Substitutions in a minibinder against a bacterial ACT domain-containing protein

The target was a bacterial ACT domain-containing protein: MRTIVLITPPDRPGTLAEIAEKLGESMINISNIDVVDDHIHGIVRIIAEPHDEALRLLTEAGFQAVSDDLITIRIEDVPGGLAKIASRFTEPGINIRSLRFARRDNGWATVLLSTDDDARAQELLREFLVFPNG

The starting binder was this 67-residue miniprotein: SMKEKILEKLKEYYKKEGFSEEEIDEIIKEHEKEMENPEKKYFVLLSLFIFIVDVAGDKDFTFEYPN

Computed backbone of the complex, before any changes:
Amino acid sequence: MRTIVLITPPDRPGTLAEIAEKLGESMINISNIDVVDDHIHGIVRIIAEPHDEALRLLTEAGFQAVSDDLITIRIEDVPGGLAKIASRFTEPGINIRSLRFARRDNGWATVLLSTDDDARAQELLREFLVFPNG
Amino acid sequence: SMKEKILEKLKEYYKKEGFSEEEIDEIIKEHEKEMENPEKKYFVLLSLFIFIVDVAGDKDFTFEYPN
């Protein structure tokens, strides 16, 4: 089942209430909510149906929302931190299709990426995964 | 294009580091030459992206290579 990952500024309290209100205005059902980074809900993963409508609505409302097709990791925000991640893909021949820094907070960064083999990539990045149980 | 975005960021970085326009042009041309080889293009682009983000510190930059 596909999920939506929302990345919010750490100084914006009440974000879960805003998300629930916006989806509720359109009668979108939220069936699961996981919150990561307890600096007031910096990263939220939700299951909402219909998925594509929820994603569109949250994006239109100004949230930084992405489909769970992206691998979400947390790494140290230091020189060489990204290189360490990318180096795990060289021998297996996995190509990164997209990668960006979504959030940086107190020496840590949340990175969103997709590859040409996300199942294998998630295995290789298991210790960095924000949502390790799927 | 991803190539154009990366090369522009790289030019900006070297200009800030004090490289001359001639030195920058030579560096850029060498990377463009490497990217003419389709088997090397991905590695060159990814390596330069990592340099810009990890070393030059420009973390508001997104890597896109959808094929």

Every structure and change in binding described here was predicted by computer, not measured.

In the first candidate, introducing Phe63 to Asp into the binder sharply decreased its predicted affinity. This loop phenylalanine had rested against the target's Ile96 and Leu99 and paired with the Leu99 backbone. With aspartate, the binder could not be placed reliably, probably because a charged group suited that greasy surface poorly. The starting design remained the current lead.

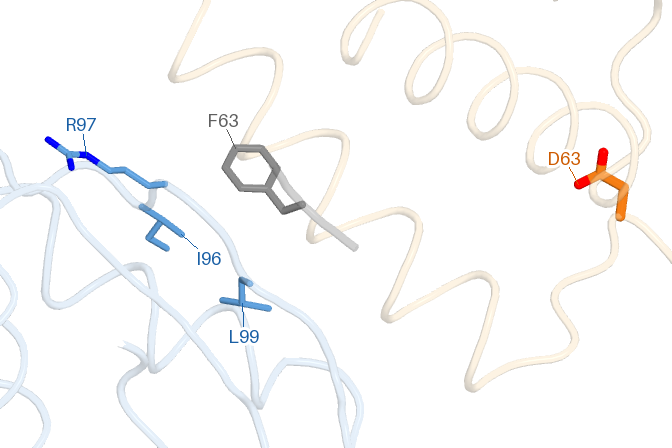
Phe63 to Asp, overlaid on the earlier pose, with the old side chain gray, the new one orange, and target residues Ile96, Arg97 and Leu99 blue. The close-ups each come from a single predicted structure, whose polar contacts are dashed; the text follows the consensus of the predictions, so the two can differ.

Next came Lys59 to Trp in the same loop, and the direction of predicted binding was downward. Lysine had formed a salt bridge with the target's Asp77 and lain against its Phe101 and Arg104. Tryptophan gave up the charge and may have been too bulky, but the modelled complex was too uncertain to tell.

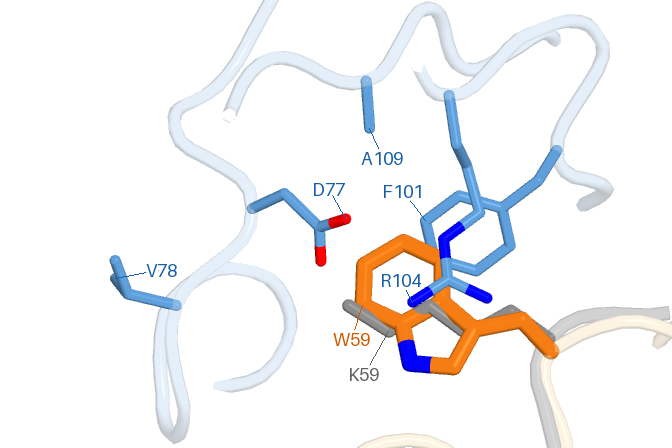
Lys59 to Trp, near target residues Asp77, Phe101 and Arg104.

Together, Lys59 to Tyr and Thr62 to Val made predicted binding much stronger. Tyrosine lost the salt bridge but stayed against the target's Phe101 and Arg104, while valine, like threonine, leaned on its Arg100. A flat ring suits aromatic and arginine neighbours, and valine may have matched the hydrocarbon stem of Arg100 better, though neither substitution could be credited alone. This candidate became the current lead, even though the binder's Asp54 lost some contact with target Gly80 and Leu82.

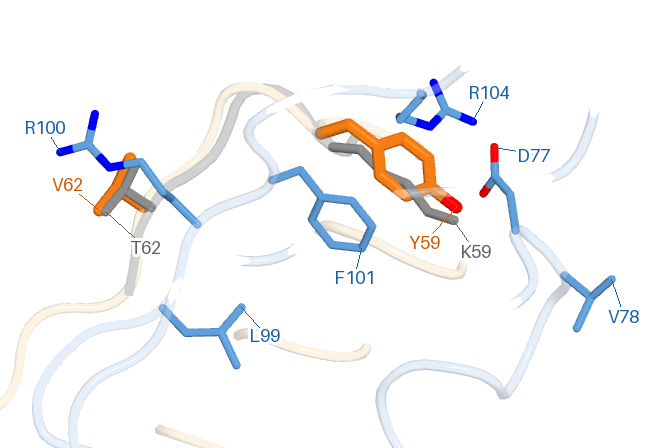
Lys59 to Tyr and Thr62 to Val, near target residues Asp77, Arg100, Phe101 and Arg104.

After Val53 to Leu, in the third helix, the binder was expected to bind more loosely than the current lead. Valine had touched both Leu82 and Phe101 of the target, whereas leucine kept only Phe101. The longer side chain apparently fitted less well between them.

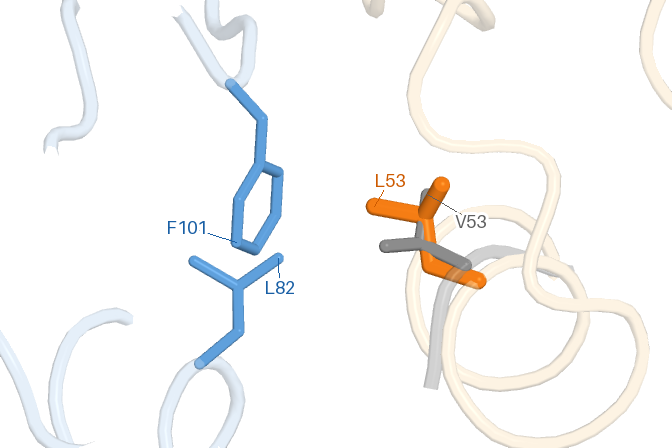
Val53 to Leu, with target residues Leu82 and Phe101.

Introducing Asp54 to Glu, one position along the helix, increased predicted affinity. In the current lead, aspartate had hydrogen-bonded only to the backbone of the target's Gly80. Glutamate bonded to the backbone of Gly80, Gly81, Leu82 and Ala83, and nestled against Gly80 and Leu82. A target helix began there, and the exposed amides at the start of a helix welcome a negative charge, so the extra carbon probably brought the carboxylate within better reach. This candidate became the current lead, carrying Glu54, Tyr59 and Val62.

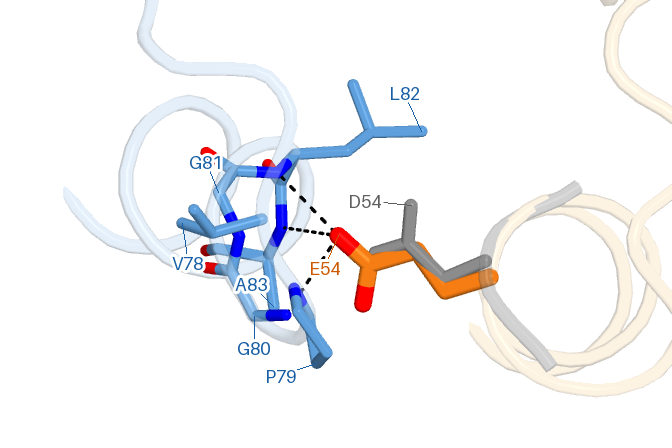
Asp54 to Glu, with target residues Gly80, Gly81, Leu82 and Ala83.

For Asp25 to Asn, predicted binding moved in neither direction to speak of. This position lay in the binder's second helix, and neither side chain made lasting contact with the target, which presumably explained why the charge mattered so little. The substitution was not kept.

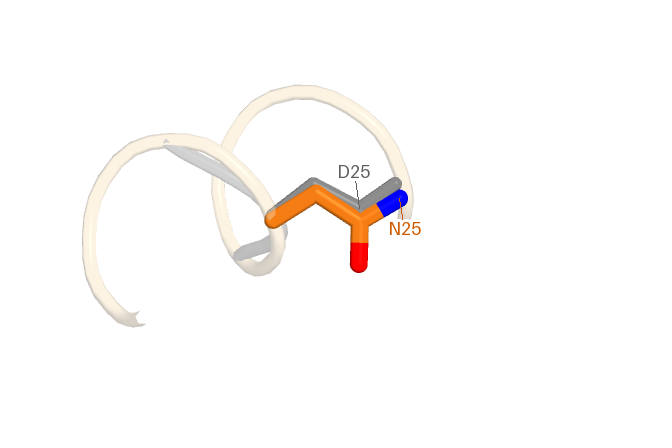
Asp25 to Asn, with the old binder overlaid on the new pose and no target residue close enough to draw.

Pairing Leu46 to Phe with Phe49 to Val made predicted binding much weaker. On the third helix, Leu46 had met the target's Ile96, and Phe49 had covered its Leu82 and Leu99. No dependable bound arrangement emerged for the variant. Enlarging one side chain while shrinking the other may have spoiled a close hydrophobic fit, though either could have been responsible.

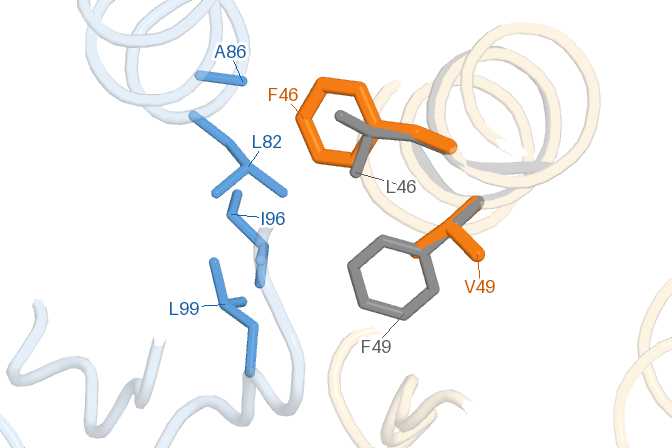
Leu46 to Phe and Phe49 to Val, overlaid on the earlier pose, with target residues Leu82, Ala86, Ile96 and Leu99.

After Ser47 to Thr, the binder was predicted to bind about as before. Although this position belonged to the helix that met the target, neither serine nor threonine touched the target consistently. The added methyl group seemed to be tolerated, and the current lead stood.

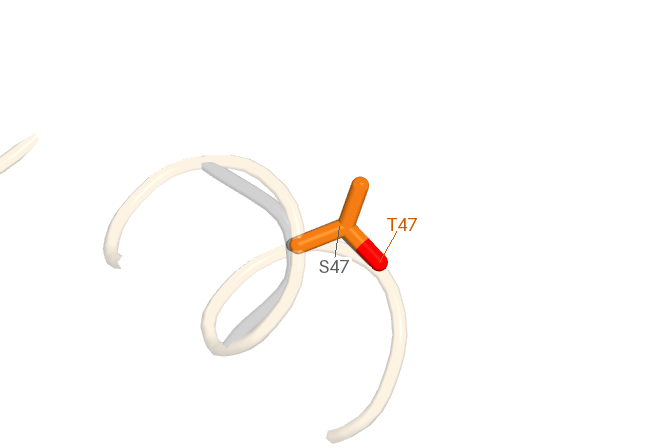
Ser47 to Thr, with no target residue near enough to show.

Introducing Glu54 to Phe greatly decreased predicted affinity. The ring found plenty of company in the target's Asp77, Val78, Pro79, Leu82 and Phe101, but the hydrogen bonds to the start of the target helix vanished. Other binder residues lost contacts too: Ile50 with Ala83, Val53 with Leu82, and Tyr59 with Phe101. New packing apparently could not replace the polar anchor.

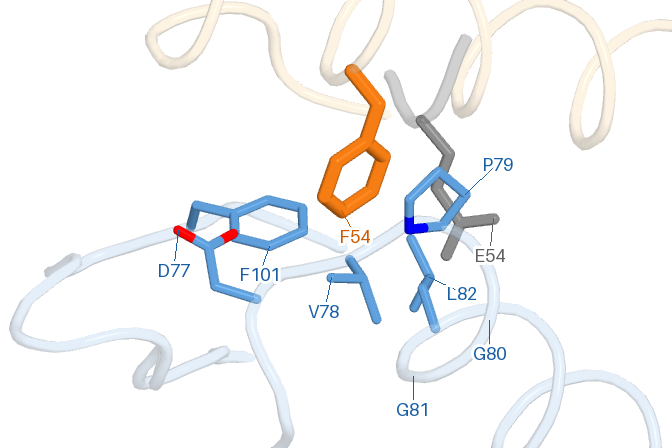
Glu54 to Phe, among target residues Asp77 through Leu82 and Phe101.

With Tyr42 to Asn and Phe63 to Leu, predicted binding went steeply downward. Tyr42, on the third helix, had lain against the target's Asn95 and hydrogen-bonded to its Ile96 backbone, whereas asparagine only grazed Asn95. Leucine kept the backbone pairing and touched target Ile96 and Leu99. The visible loss was at position 42, but this candidate could not separate the two effects.

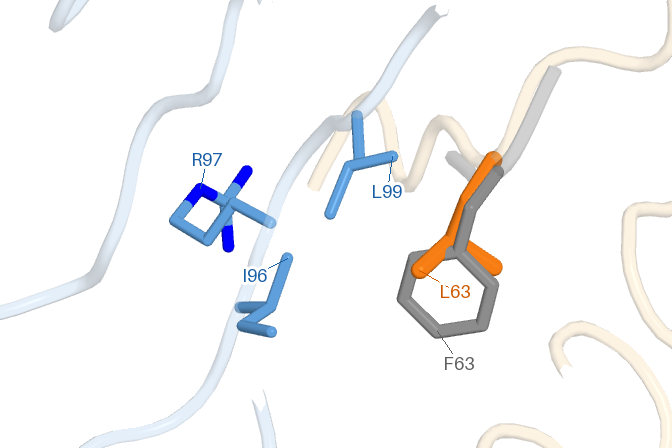
Phe63 to Leu, with target residues Ile96, Arg97 and Leu99.

Changing Ile50 to Trp made predicted binding far weaker. Both side chains reached from the third helix to the target's Leu82 and Ala83, but with tryptophan the binder's Glu54 lost its hydrogen bond to the Ala83 backbone. The large ring may have crowded that neighbouring anchor.

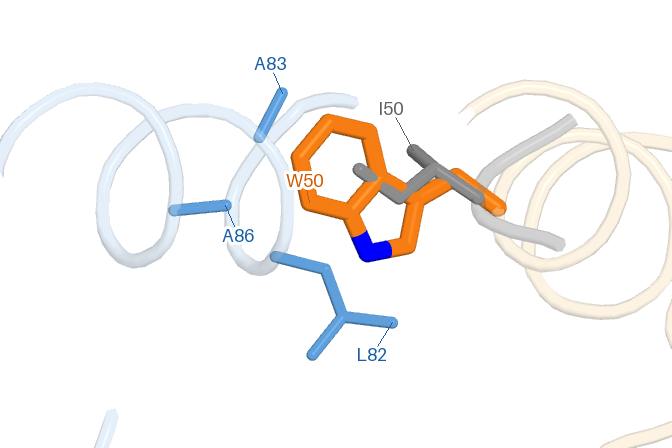
Ile50 to Trp, with target residues Leu82, Ala83 and Ala86.

After Ile50 to Val and Phe63 to Tyr, the binder was expected to bind far more loosely. Valine still met the target's Leu82 and Ala83, and tyrosine kept the backbone pairing while touching target residues Ile96 through Leu99. The contacts therefore did not explain the drop. Thinner packing at position 50 or a partly buried hydroxyl at 63 were possibilities.

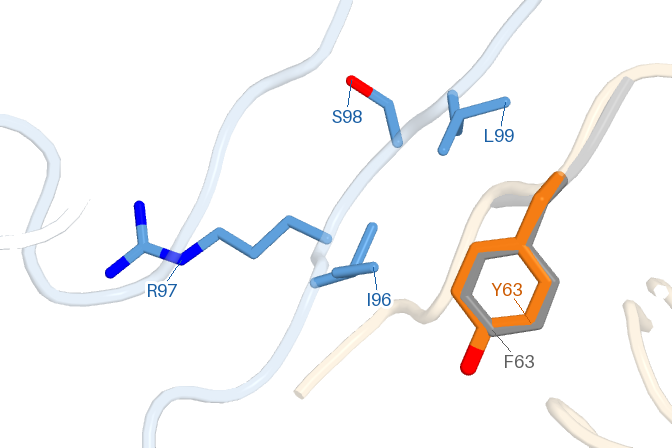
Phe63 to Tyr, with target residues Ile96, Arg97, Ser98 and Leu99.

Introducing Tyr42 to His and Tyr59 to Asp decreased predicted affinity by a wide margin. Histidine preserved the contacts with the target's Asn95 and Ile96. Aspartate gained a salt bridge to its Arg104 but left Phe101, and the binder's Val53 lost touch with target Leu82. The new charge pair seemingly could not make up for what one or both tyrosines had supplied.

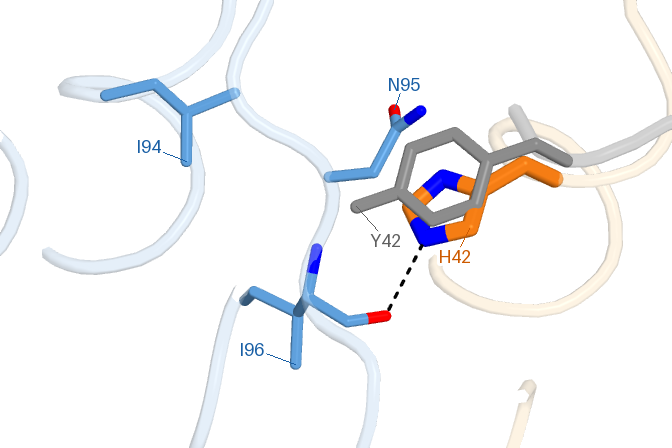
Tyr42 to His, with target residues Ile94, Asn95 and Ile96.

For Tyr42 to Asn on its own, the predicted direction was sharply downward, so this substitution was costly even without a change at position 63. This time asparagine retained the contact with target Asn95 and the bond to Ile96. Farther away, the binder's Val53 parted from Leu82 and its Glu54 lost the bond to Ala83. Perhaps the shorter side chain changed how the whole helix sat.

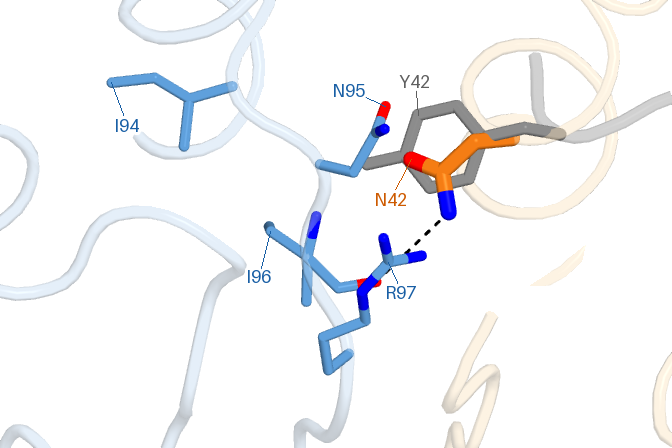
Tyr42 to Asn, with target residues Ile94, Asn95, Ile96 and Arg97.

Combining Val53 to Ala with Tyr59 to Lys made predicted binding much weaker. Alanine scarcely reached the target's Leu82 and Phe101. Lysine recovered its salt bridge with target Asp77, but also put a positive charge near Arg104. Lost packing and charge repulsion could both have contributed.

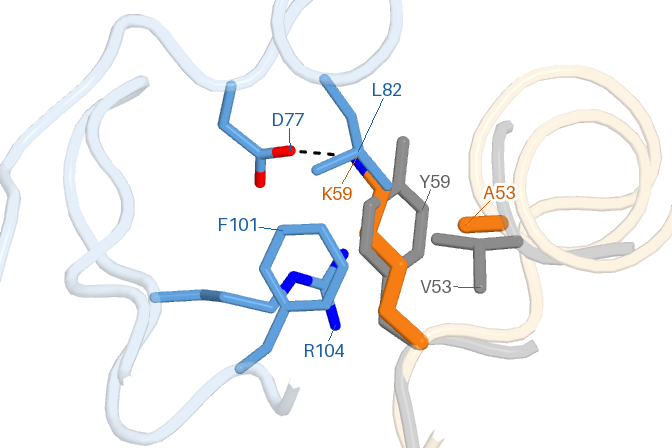
Val53 to Ala and Tyr59 to Lys, with target residues Asp77, Leu82, Phe101 and Arg104.

After Phe63 to Val, the binder was predicted to bind much more loosely. Phenylalanine had sat against the target's Ile96 with its backbone bonded to Leu99, and valine yielded no trustworthy complex. Since valine is also greasy, this suggested that size and shape mattered here along with hydrophobicity.

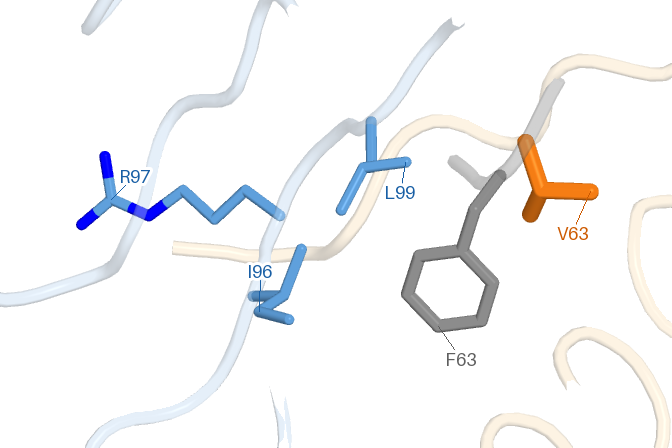
Phe63 to Val, overlaid on the earlier pose, with target residues Ile96, Arg97 and Leu99.

Introducing Tyr42 to Thr and Pro66 to Glu strongly decreased predicted affinity. Threonine still touched the target's Asn95 but made no hydrogen bond to Ile96. Near the binder's end, proline had only brushed target Arg97, and glutamate found no stable partner. The result fitted the sensitivity of position 42, although removing the rigid proline may also have mattered.

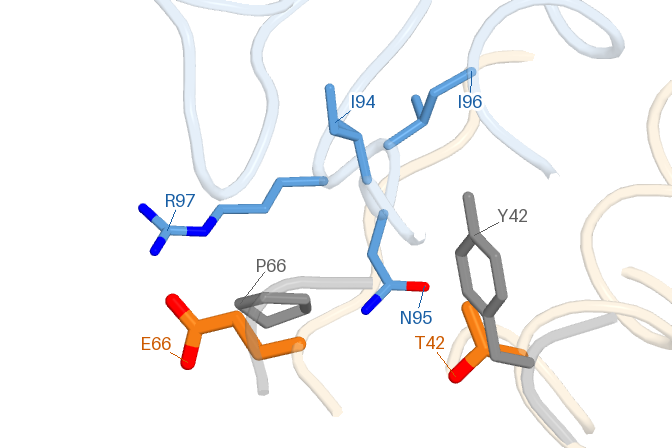
Tyr42 to Thr and Pro66 to Glu, with target residues Asn95, Ile96 and Arg97.

With Val62 to Leu and Phe63 to Ile, predicted binding fell a long way. The original loop residues had rested on the target's Arg100 and Ile96, respectively, and the variant could not be positioned with any certainty. Isoleucine branches close to the backbone, as valine does, and may have fitted position 63 poorly for the same reason, but Leu62 could have shared the blame.

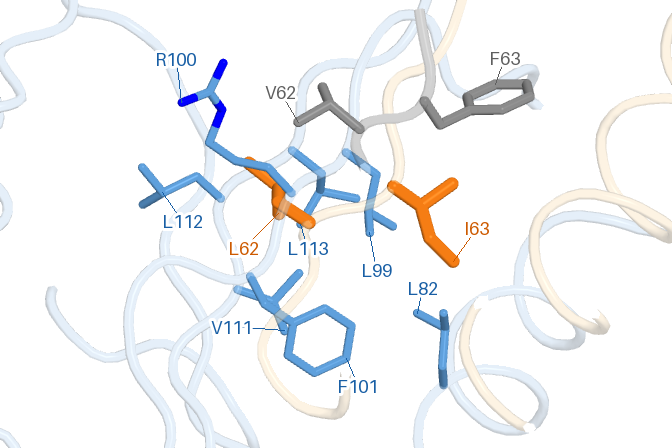
Val62 to Leu and Phe63 to Ile, overlaid on the earlier pose, with target residues Leu82, Leu99, Arg100 and Phe101.

Substituting Tyr42 to Leu and Glu64 to Gln made predicted binding far weaker. Leucine met the target's Asn95 but lacked a polar group to bond with Ile96, and again the binder's Val53 lost Leu82 and its Glu54 lost the Ala83 bond. At loop position 64, both side chains merely skimmed target Arg97 and Ser98. That made the missing tyrosine the likelier cause, without proving it.

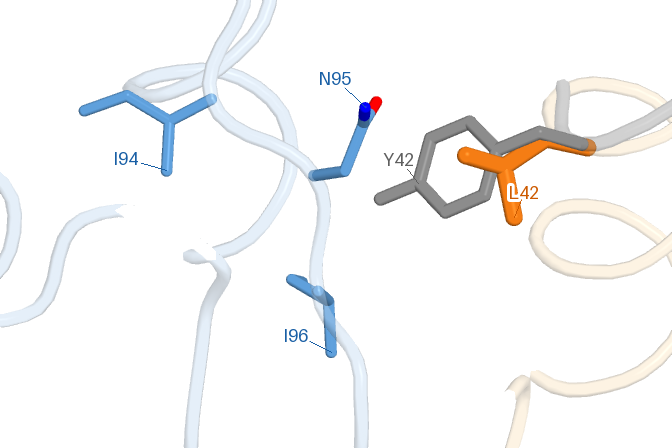
Tyr42 to Leu, with target residues Ile94, Asn95 and Ile96.

The best design overall carried Asp54 to Glu, Lys59 to Tyr and Thr62 to Val. It was predicted to bind far better than the starting design, with a confidently modelled interface.

Its sequence was: SMKEKILEKLKEYYKKEGFSEEEIDEIIKEHEKEMENPEKKYFVLLSLFIFIVEVAGDYDFVFEYPN

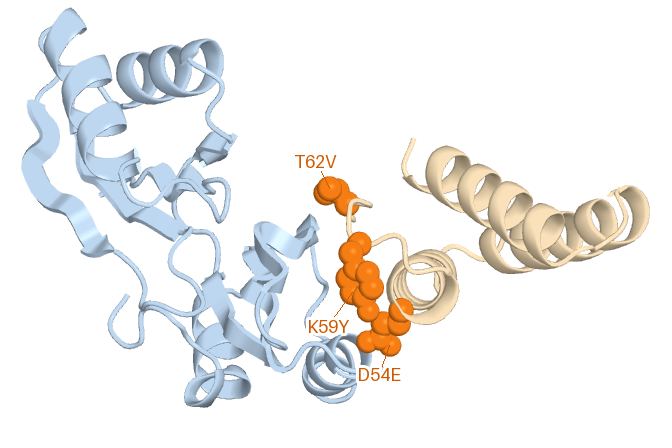
The final complex, with the target pale blue, the binder pale orange, and the substituted Glu54, Tyr59 and Val62 as orange spheres.

So what did this target want from a binder? Along the binder's third helix, the predictions favored Tyr42 reaching the target's Asn95 and Ile96 backbone, followed by a hydrophobic face of Leu46, Phe49, Ile50 and Val53 over target Leu82, Ala83, Ile96, Leu99 and Phe101. At position 54 they favored glutamate, long enough to cap the start of the target helix. In the binder's final loop, they favored Tyr59 and Val62 together against target Arg100, Phe101 and Arg104, and a phenylalanine ring at 63, with the backbones of Phe63 and Tyr65 pairing with the target strand at Leu99 and Arg97.

The predictions argued against extra bulk at binder positions 50 and 53, tryptophan at 59, a ring in place of Glu54, and smaller replacements for Tyr42 or Phe63. Conservative changes at positions 25 and 47, which did not engage the target, made little computed difference. Above all, the predictions favored side chains of the appropriate length and shape, and an added contact or salt bridge did not by itself make a better candidate.